Client: The target is a HigA family addiction module antidote protein from Alphaproteobacteria.

Target sequence: MINTARKPVNVGEMLVTELMEPMALTQTALAEAMGVKRNHLNGLCNNRLRITADTVLTLAHVFGNSTEFWINLQARNDIGTSQFS

Starting antibody Fv: VH: DVQLQESGPSLVKPSQTLSLTCSVTGDSITRSLWSWIRKFPGNRLEYMGYVMGGALGIYNPSLKSRISITRDTSKNQYYLDLNSVTTEDTATYYCANTASGYWGQGTLVTVSA VL: DIVLTQSPATLSVTPGNSVSLSCRASQSVDNALHWYQQKSHESPRLLIKYASTLVSGIPSRFSGSGSGTDFTLSINSVETEDFGMYFCQQGEGSGFTFGGGTKLEIK

The predicted pose of the binder on its target:
Amino acid sequence: MINTARKPVNVGEMLVTELMEPMALTQTALAEAMGVKRNHLNGLCNNRLRITADTVLTLAHVFGNSTEFWINLQARNDIGTSQFS
Amino acid sequence: DVQLQESGPSLVKPSQTLSLTCSVTGDSITRSLWSWIRKFPGNRLEYMGYVMGGALGIYNPSLKSRISITRDTSKNQYYLDLNSVTTEDTATYYCANTASGYWGQGTLVTVSA
Amino acid sequence: DIVLTQSPATLSVTPGNSVSLSCRASQSVDNALHWYQQKSHESPRLLIKYASTLVSGIPSRFSGSGSGTDFTLSINSVETEDFGMYFCQQGEGSGFTFGGGTKLEIK
Repeated sequence: MINTARKPVNVGEMLVTELMEPMALTQTALAEAMGVKRNHLNGLCNNRLRITADTVLTLAHVFGNSTEFWINLQARNDIGTSQFS
Repeated sequence: DVQLQESGPSLVKPSQTLSLTCSVTGDSITRSLWSWIRKFPGNRLEYMGYVMGGALGIYNPSLKSRISITRDTSKNQYYLDLNSVTTEDTATYYCANTASGYWGQGTLVTVSA
Repeated sequence: DIVLTQSPATLSVTPGNSVSLSCRASQSVDNALHWYQQKSHESPRLLIKYASTLVSGIPSRFSGSGSGTDFTLSINSVETEDFGMYFCQQGEGSGFTFGGGTKLEIK
């Protein structure tokens, strides 16, 4: 595969590995903080659900990343995934 | 090496707002979870709430109507405001990063007329 | 709210003997249960995270076990510097509640 894109860090990997684990947050605790159902957060953490506009705003408000950061992270993963399917 | 230090008044009158500052050195407050915890006379600990890199404070439900936790990333400080205090709010107040095990030394705040 | 009940409230021990401290949760916290030590005039010190993971720098005589609702902190061969208060804390829910503590004192 010539000039392959790096597999992008996706929303789930960012949430679990880069945010929740270093902060010792469970999915239950983060879902409560975000005001979402735990199953919804589980879907985001496992890349089964896409982030919505409301979720992006909430993530930015909680973690302090820009909304553009989350939107671009999801878009990068979508492009990477389509290249392999 | 991360250090946390509480500062603020040691005496507050009932019905006033208790305001404390936590000064953090050795790490940026934007990259972790920063908590306020208090210890009452009789050695009972209460988790009050926390803030992360964003502006949203997350609070113990028992305090939610009276508490605000905020931060100033340019000063690398985060803050506790506890409104409408009573003598039952007399405690030693700690700021902490509990995931990493770093705690301030604690500051005793007495609520008395 | 998740309530953590620690027992006994006070435990008297002769240095060199081993002890176990109990923490029971009112509902499952999976493995999100942490143990702290607080000596007089000191800040709490994290000993065990996630029920059984020993924190770097903590002596190996400390160990933790349990999951769900029943948890134990064990201290093998208690040393004089081990006397003080011990607290459990749950990290499953956002309330992050503490137990009432166990005082470990010299017999």

Consultant: All structures and binding outcomes here are computed from models of the complex, not measured.

Client: Numbering each chain sequentially, what does HC Met52→Phe do in CDR-H2?

Consultant: Computed binding goes down sharply. HC Met52 rests against the target's Met23, Leu25, Val62 and Phe63, and with Phe the model finds no reliable arrangement of the complex. A rigid ring may fit less easily than flexible Met among these particular neighbours. The starting design remains the baseline.

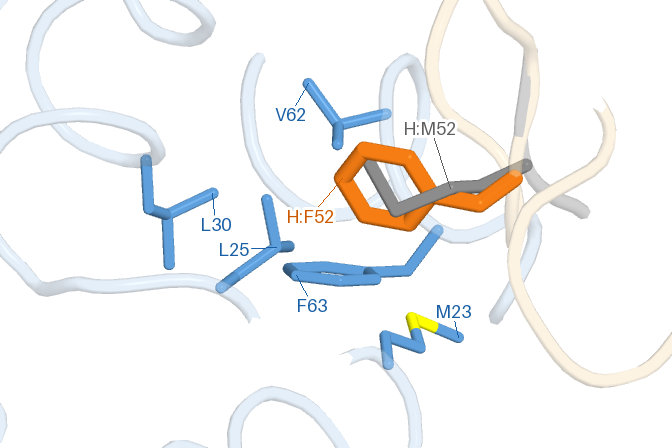
HC Met52→Phe overlaid on the baseline pose near target Met23, Leu25, Val62 and Phe63, with the old side chain gray, the new orange and target residues blue. In every panel, a dashed line is a polar contact in that particular model; a bond that most other predictions lack is treated as absent in the text.

Client: What about LC Gly93→Leu, in CDR-L3?

Consultant: It comes out far behind in the prediction. LC Gly93 only grazes target Thr28, Ala29 and Glu32, but the binder residues on either side make hydrogen bonds there. Leu leaves the docking uncertain, perhaps because this turn needs glycine's small size or backbone freedom.

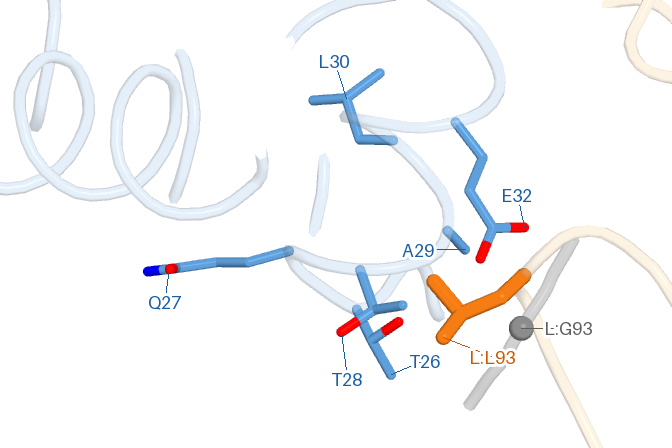
LC Gly93→Leu overlaid on the baseline pose beside target Thr28, Ala29 and Glu32.

Client: And HC Gly53→Val and Gly54→Tyr with LC Gly93→Lys?

Consultant: That variant is much less likely to bind, by the model, and has no dependable pose. Originally, HC Gly53 skims target Val62, Phe63 and Gly64, while HC Gly54 hydrogen-bonds to Val62, backbone to backbone. Losing those glycines or LC Gly93 could distort a contact loop, but their effects can't be separated.

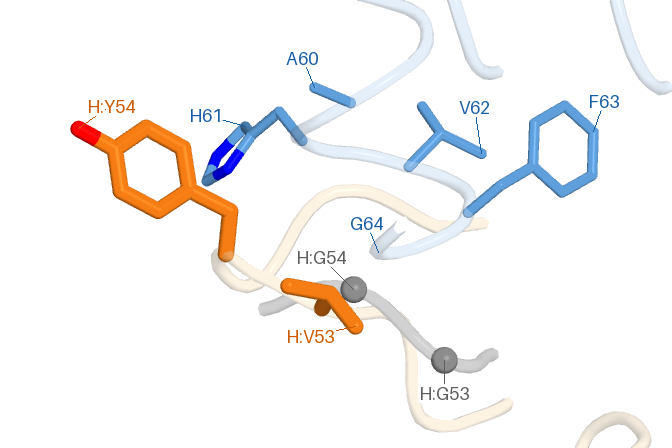
HC Gly53→Val and Gly54→Tyr overlaid on the baseline pose near target Val62, Phe63 and Gly64.

Client: How does HC Gly53→Leu do alone?

Consultant: It is far inferior by the score. Glycine's light touch on target Val62, Phe63 and Gly64 gives way to an unsettled complex. Although the surface is hydrophobic, Leu may project too far for the space available.

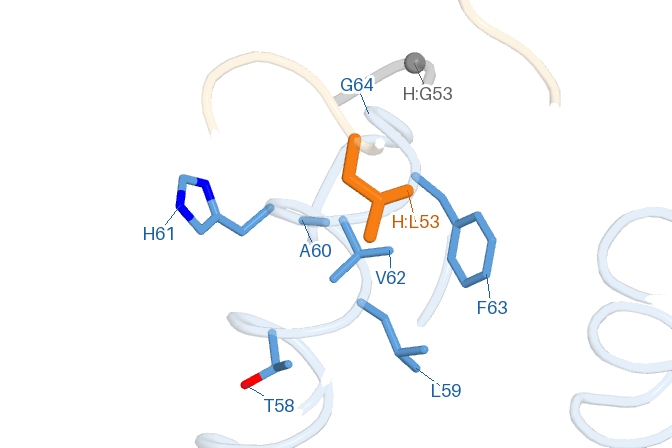
HC Gly53→Leu overlaid on the baseline pose beside target Val62, Phe63 and Gly64.

Client: Suppose HC Ser32→Val joins LC Tyr50→Leu and Glu92→Ser?

Consultant: Computed binding goes down steeply, and no trustworthy pose emerges. HC Ser32 and LC Tyr50 merely brush target Met23 and Ala24, respectively. LC Glu92, however, hydrogen-bonds to Thr26, Thr28 and the Ala29 backbone. Shortening it could break that network, which makes it a suspect, though it isn't tested alone.

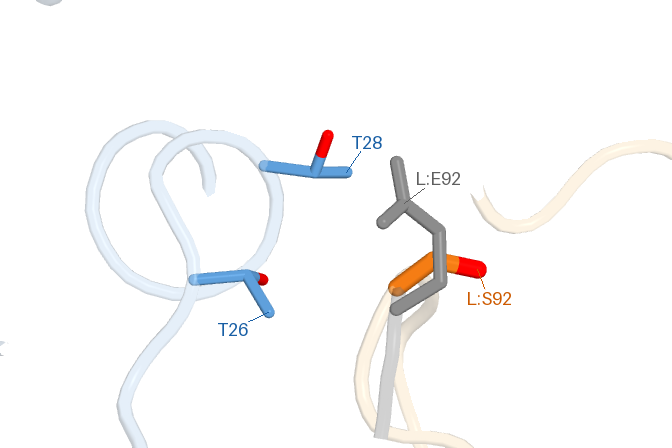
LC Glu92→Ser with target Thr26 and Thr28.

Client: What happens with HC Thr30→Val, Ser32→Phe and Leu56→Tyr?

Consultant: The prediction puts them well behind, without a clear docking. In the baseline, HC Thr30 just reaches target Phe63, and HC Ser32 just reaches Met23. HC Leu56 lies against His61 and Val62 and shares a backbone hydrogen bond with His61. The added aromatic rings might crowd these edges.

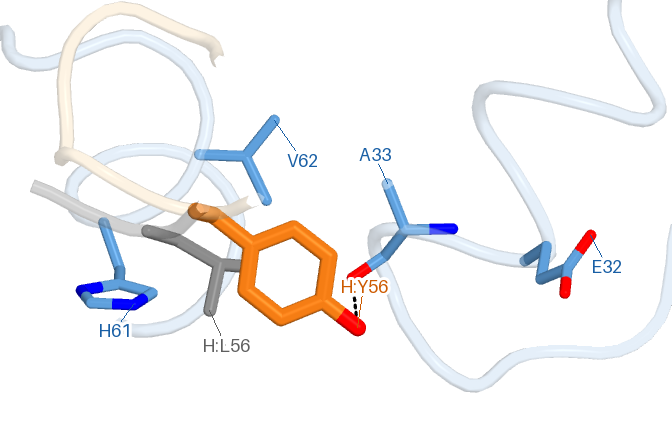
HC Leu56→Tyr near target Glu32, Ala33, His61 and Val62.

Client: And HC Gly53→Ile and Gly54→Thr, plus LC Ser94→Thr?

Consultant: By the model, binding is far less likely, and the placement becomes unreliable. All the new residues branch close to the backbone, restricting its shape. That could disturb HC Gly54's bond to target Val62, or LC Ser94's hydrogen bonds and packing with Glu32.

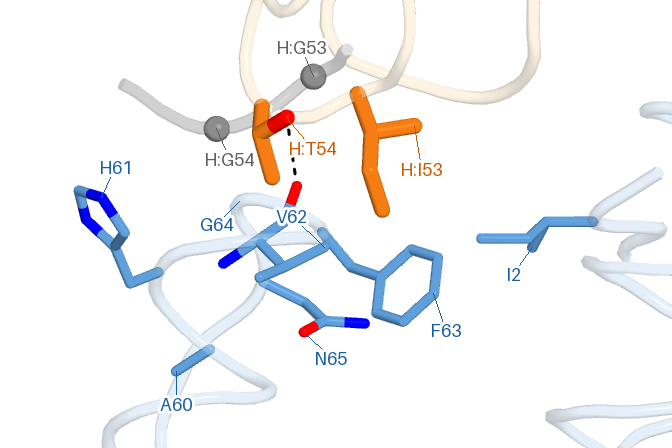
HC Gly53→Ile and Gly54→Thr near target His61, Val62, Phe63 and Gly64.

Client: How about HC Tyr50→Phe and Leu56→Ile with LC Gly93→Ser?

Consultant: These modest changes are greatly inferior by the score, so the starting design is still the baseline. HC Tyr50 sits at the fringe of target Leu25, Ala29 and Ala33, and HC Leu56 covers His61 and Val62. With no credible new pose, the cause is unclear, though every variant replacing LC Gly93 has fared badly.

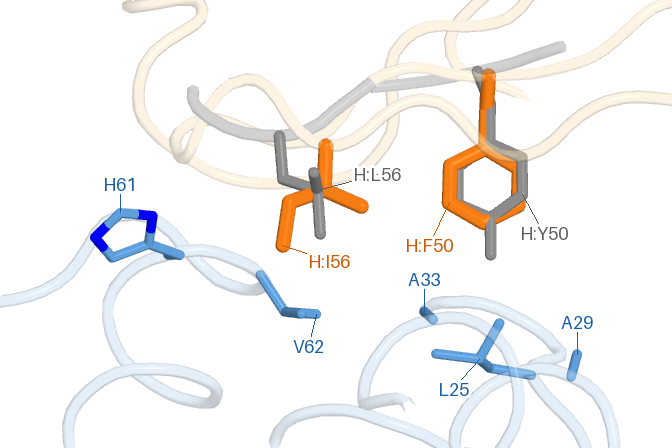
HC Tyr50→Phe and Leu56→Ile among target Leu25, Ala29, Ala33, His61 and Val62.

Client: What do HC Ser32→Ala, HC Gly53→Pro and LC Gly91→Asn give?

Consultant: They come out ahead in the prediction and become the baseline. HC Pro53 nestles against target Met23 and Phe63, where Gly made only passing contact. LC Asn91 trades glycine's faint touch on Thr26 and Ala29 for a hydrogen bond to the Ala24 backbone. HC Ala32 grazes Met23 as Ser did, while HC Met52 loosens from Met23, Leu25 and Phe63.

Proline's compact ring may supply hydrophobic contact and brace the loop in a way Val, Leu and Ile cannot. The credit still belongs to the whole set.

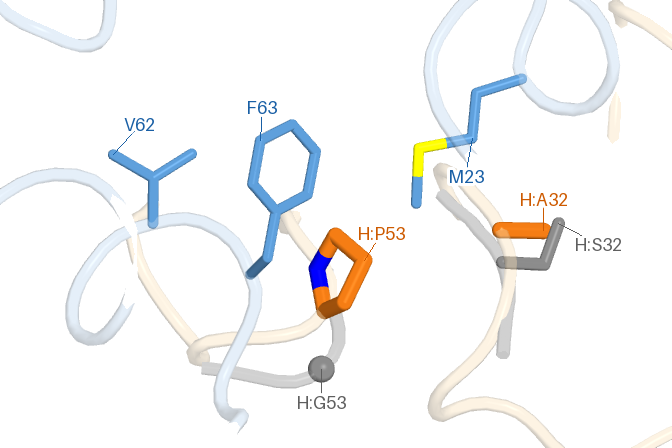
HC Gly53→Pro and Ser32→Ala with target Met23, Val62 and Phe63.

Client: From there, what of LC Tyr50→Asp, Asn91→Ile and Gly95→Asp?

Consultant: Computed binding goes down a long way. LC Ile91 leans on target Ala24 and makes a backbone hydrogen bond with Thr26, but Asn's bond to Ala24 is gone. Both aspartates lose the slight contacts their predecessors had, LC Tyr50 with Ala24 and LC Gly95 with Glu32. The lost bond may matter, as may negative charge near Glu32.

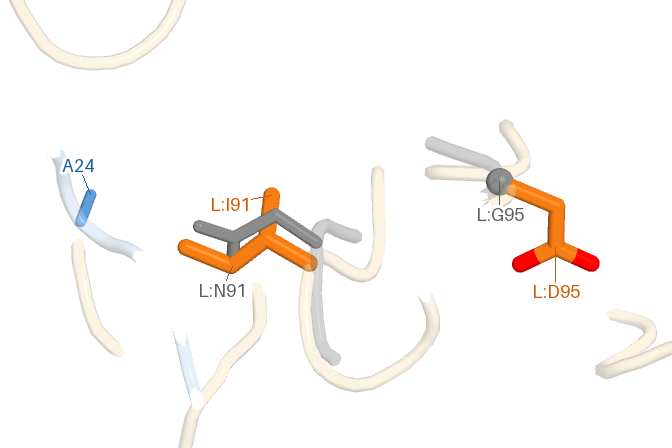
LC Asn91→Ile and Gly95→Asp, shown with target Ala24.

Client: And HC Leu33→Ile with LC Ser94→Ala and Phe96→Arg?

Consultant: This design is more likely to bind, by the model, and is carried forward. HC Ile33 keeps Leu's hold on target Met23 and Leu25. LC Ala94 gives up Ser's side-chain bond and packing with Glu32, retains the backbone bond, and settles against Ala29. LC Phe96 has no lasting contact in the outgoing baseline, whereas Arg reaches lightly to Met23, Ala24 and Leu25. A small nonpolar group plausibly suits Ala29, but no change is isolated.

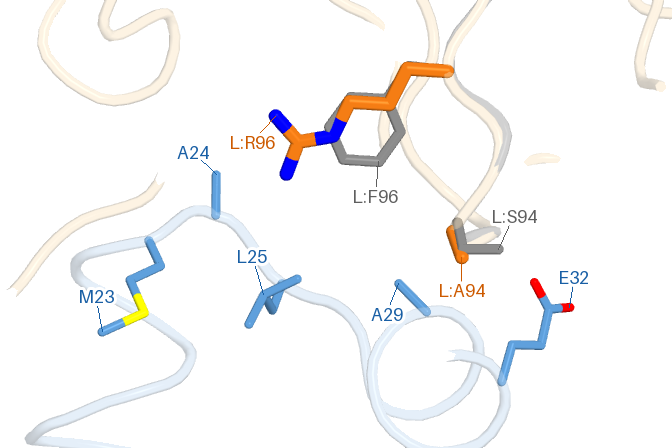
LC Ser94→Ala and Phe96→Arg with target Met23, Ala24, Leu25, Ala29 and Glu32.

Client: What follows from HC Ala32→Ser, HC Ser100→Lys and LC Gly95→Leu?

Consultant: The prediction is about level, so the baseline stays. HC position 32 still brushes target Met23, LC position 95 still brushes Glu32, and HC position 100, in CDR-H3, makes no persistent contact either way. LC Arg96 gains hydrogen bonds to the Met23 and Ala24 backbones, yet these bring no net predicted benefit.

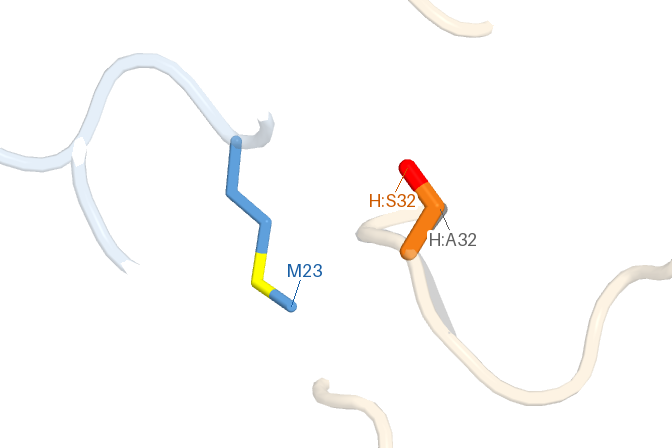
HC Ala32→Ser beside target Met23.

Client: How do HC Gly54→Tyr, LC Tyr50→Met and LC Asn91→Phe fare?

Consultant: By the score they are far inferior. HC Tyr54 lies on target Gly64 in place of the backbone bond to Val62. LC Phe91 covers Ala24 and Thr26 but cannot make Asn's hydrogen bond, and LC Met50 drifts off Ala24. Elsewhere, HC Met52 gains Leu25, HC Ala99 gains Ala24, and LC Arg96 bonds to the Met23 backbone. These additions apparently don't repay the lost hydrogen bonds.

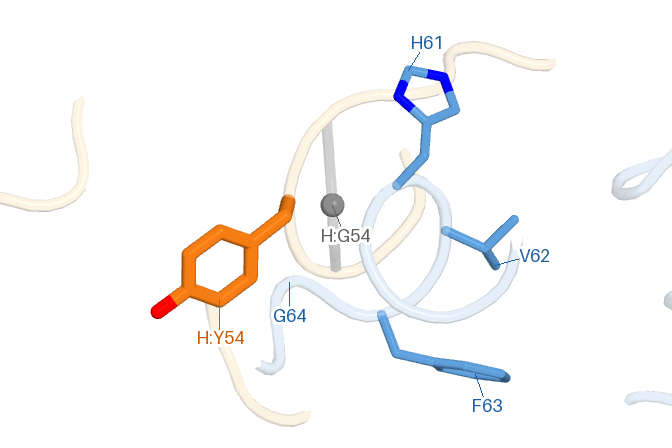
HC Gly54→Tyr near target His61, Val62, Phe63 and Gly64.

Client: What does HC Met52→Phe do on the present baseline?

Consultant: Computed binding goes up, and this becomes the baseline. HC Met52 is by now only loosely touching target Leu25, Val62 and Phe63, whereas Phe sits firmly against Leu25, Ala33 and Val62. The same change does badly in the starting design, so its surroundings matter. The intervening changes, perhaps the adjacent HC Pro53 or nearby HC Ile33, seem to leave a gap that the ring fills.

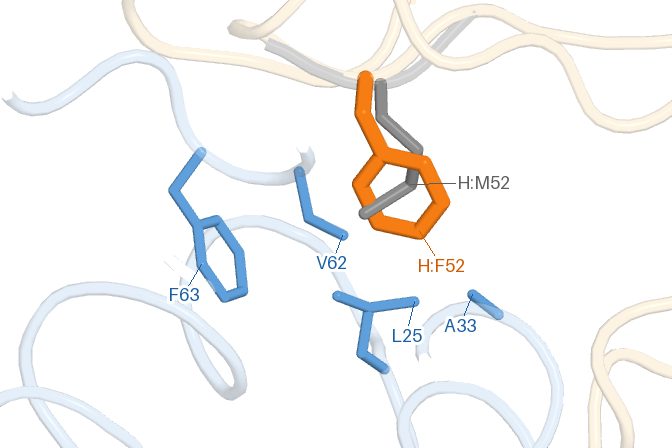
HC Met52→Phe among target Leu25, Ala33, Val62 and Phe63.

Client: And HC Phe52→Ile?

Consultant: It falls far behind in the prediction. Ile keeps target Val62 but loses Leu25 and Ala33. HC Leu56 and Ile58 also come off Ala33, and LC Ala94 off Ala29. Hydrophobicity alone appears insufficient: Phe's reach probably bridges the patch and helps seat both chains.

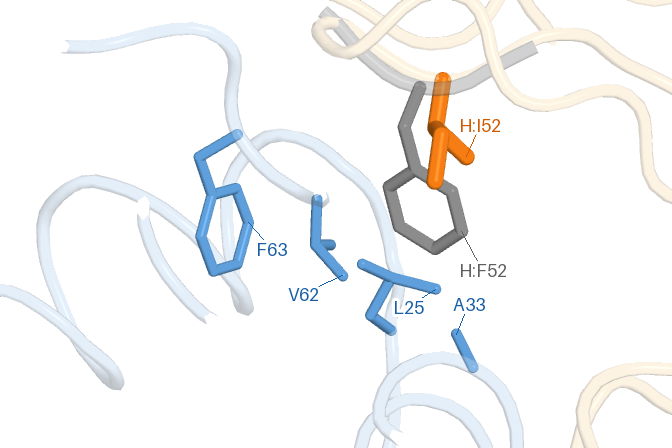
HC Phe52→Ile among target Leu25, Ala33, Val62 and Phe63.

Client: What about HC Gly54→Leu with LC Ala94→Leu and Gly95→Ile?

Consultant: The model makes this variant much less likely to bind. HC Leu54 exchanges the Val62 backbone bond for contact with target Gly64. LC Leu94 spreads from Ala29 onto Glu32 and Ala33, keeping its backbone bond, while LC Ile95 loses touch with Glu32. LC Arg96 gains a bond to the Ala24 backbone, but HC Leu56 and Ile58 leave Ala33. LC Leu94 may displace them, and the lost Val62 bond may also cost.

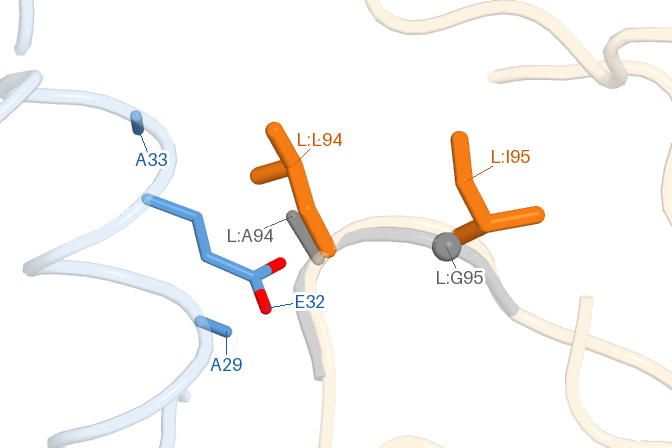
LC Ala94→Leu and Gly95→Ile with target Ala29, Glu32 and Ala33.

Client: And LC Asp30→Tyr, in CDR-L1?

Consultant: Computed binding is essentially unchanged, and the baseline stays. Neither residue makes sustained contact with the target, which probably explains why such different chemistry matters so little.

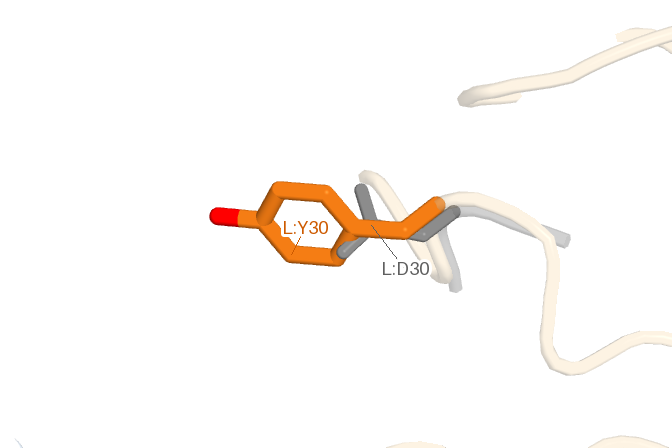
LC Asp30→Tyr, with no target residue close enough to be drawn.

Client: Which design is best overall?

Consultant: The one from the step that adds Phe52 to the improved baseline. It carries HC Ser32→Ala, Leu33→Ile, Met52→Phe and Gly53→Pro, with LC Gly91→Asn, Ser94→Ala and Phe96→Arg. It is far superior to the start by the score, and its interface is modelled with confidence.

Its sequence is: VH: DVQLQESGPSLVKPSQTLSLTCSVTGDSITRAIWSWIRKFPGNRLEYMGYVFPGALGIYNPSLKSRISITRDTSKNQYYLDLNSVTTEDTATYYCANTASGYWGQGTLVTVSA VL: DIVLTQSPATLSVTPGNSVSLSCRASQSVDNALHWYQQKSHESPRLLIKYASTLVSGIPSRFSGSGSGTDFTLSINSVETEDFGMYFCQQNEGAGRTFGGGTKLEIK

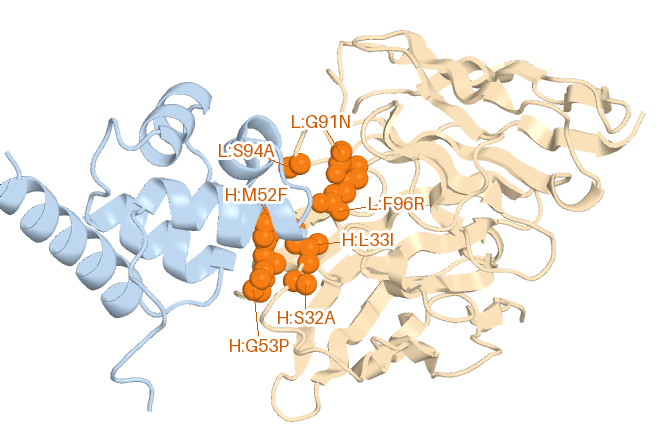
The final complex, with the target pale blue, the binder pale orange and side chains that differ from the start as orange spheres.

Client: So what does this target want from a binder?

Consultant: The predictions favor closely fitted nonpolar HC side chains over the target's Met23, Leu25, Ala33, Val62 and Phe63. HC Phe52 spans that patch once its surroundings suit it, and compact Pro53 meets Met23 and Phe63. HC Ile33 and Ala99 also cover Met23, while Leu56 and Ile58 cover Ala33.

Around this, they favor hydrogen bonds: HC Gly54 to target Val62, LC Asn91 to Ala24, and LC Glu92 to Thr26, Thr28 and Ala29. Small LC Ala94 fits against Ala29 while bonding to Glu32 through its backbone.

They disfavor Ile at HC 52 and Leu at HC 53 or LC 93, each tested alone. Replacing HC Gly54 or LC Asn91 also looks costly, though that evidence comes only from combined changes. Above all, the predictions argue against adding bulk at the expense of these hydrogen bonds.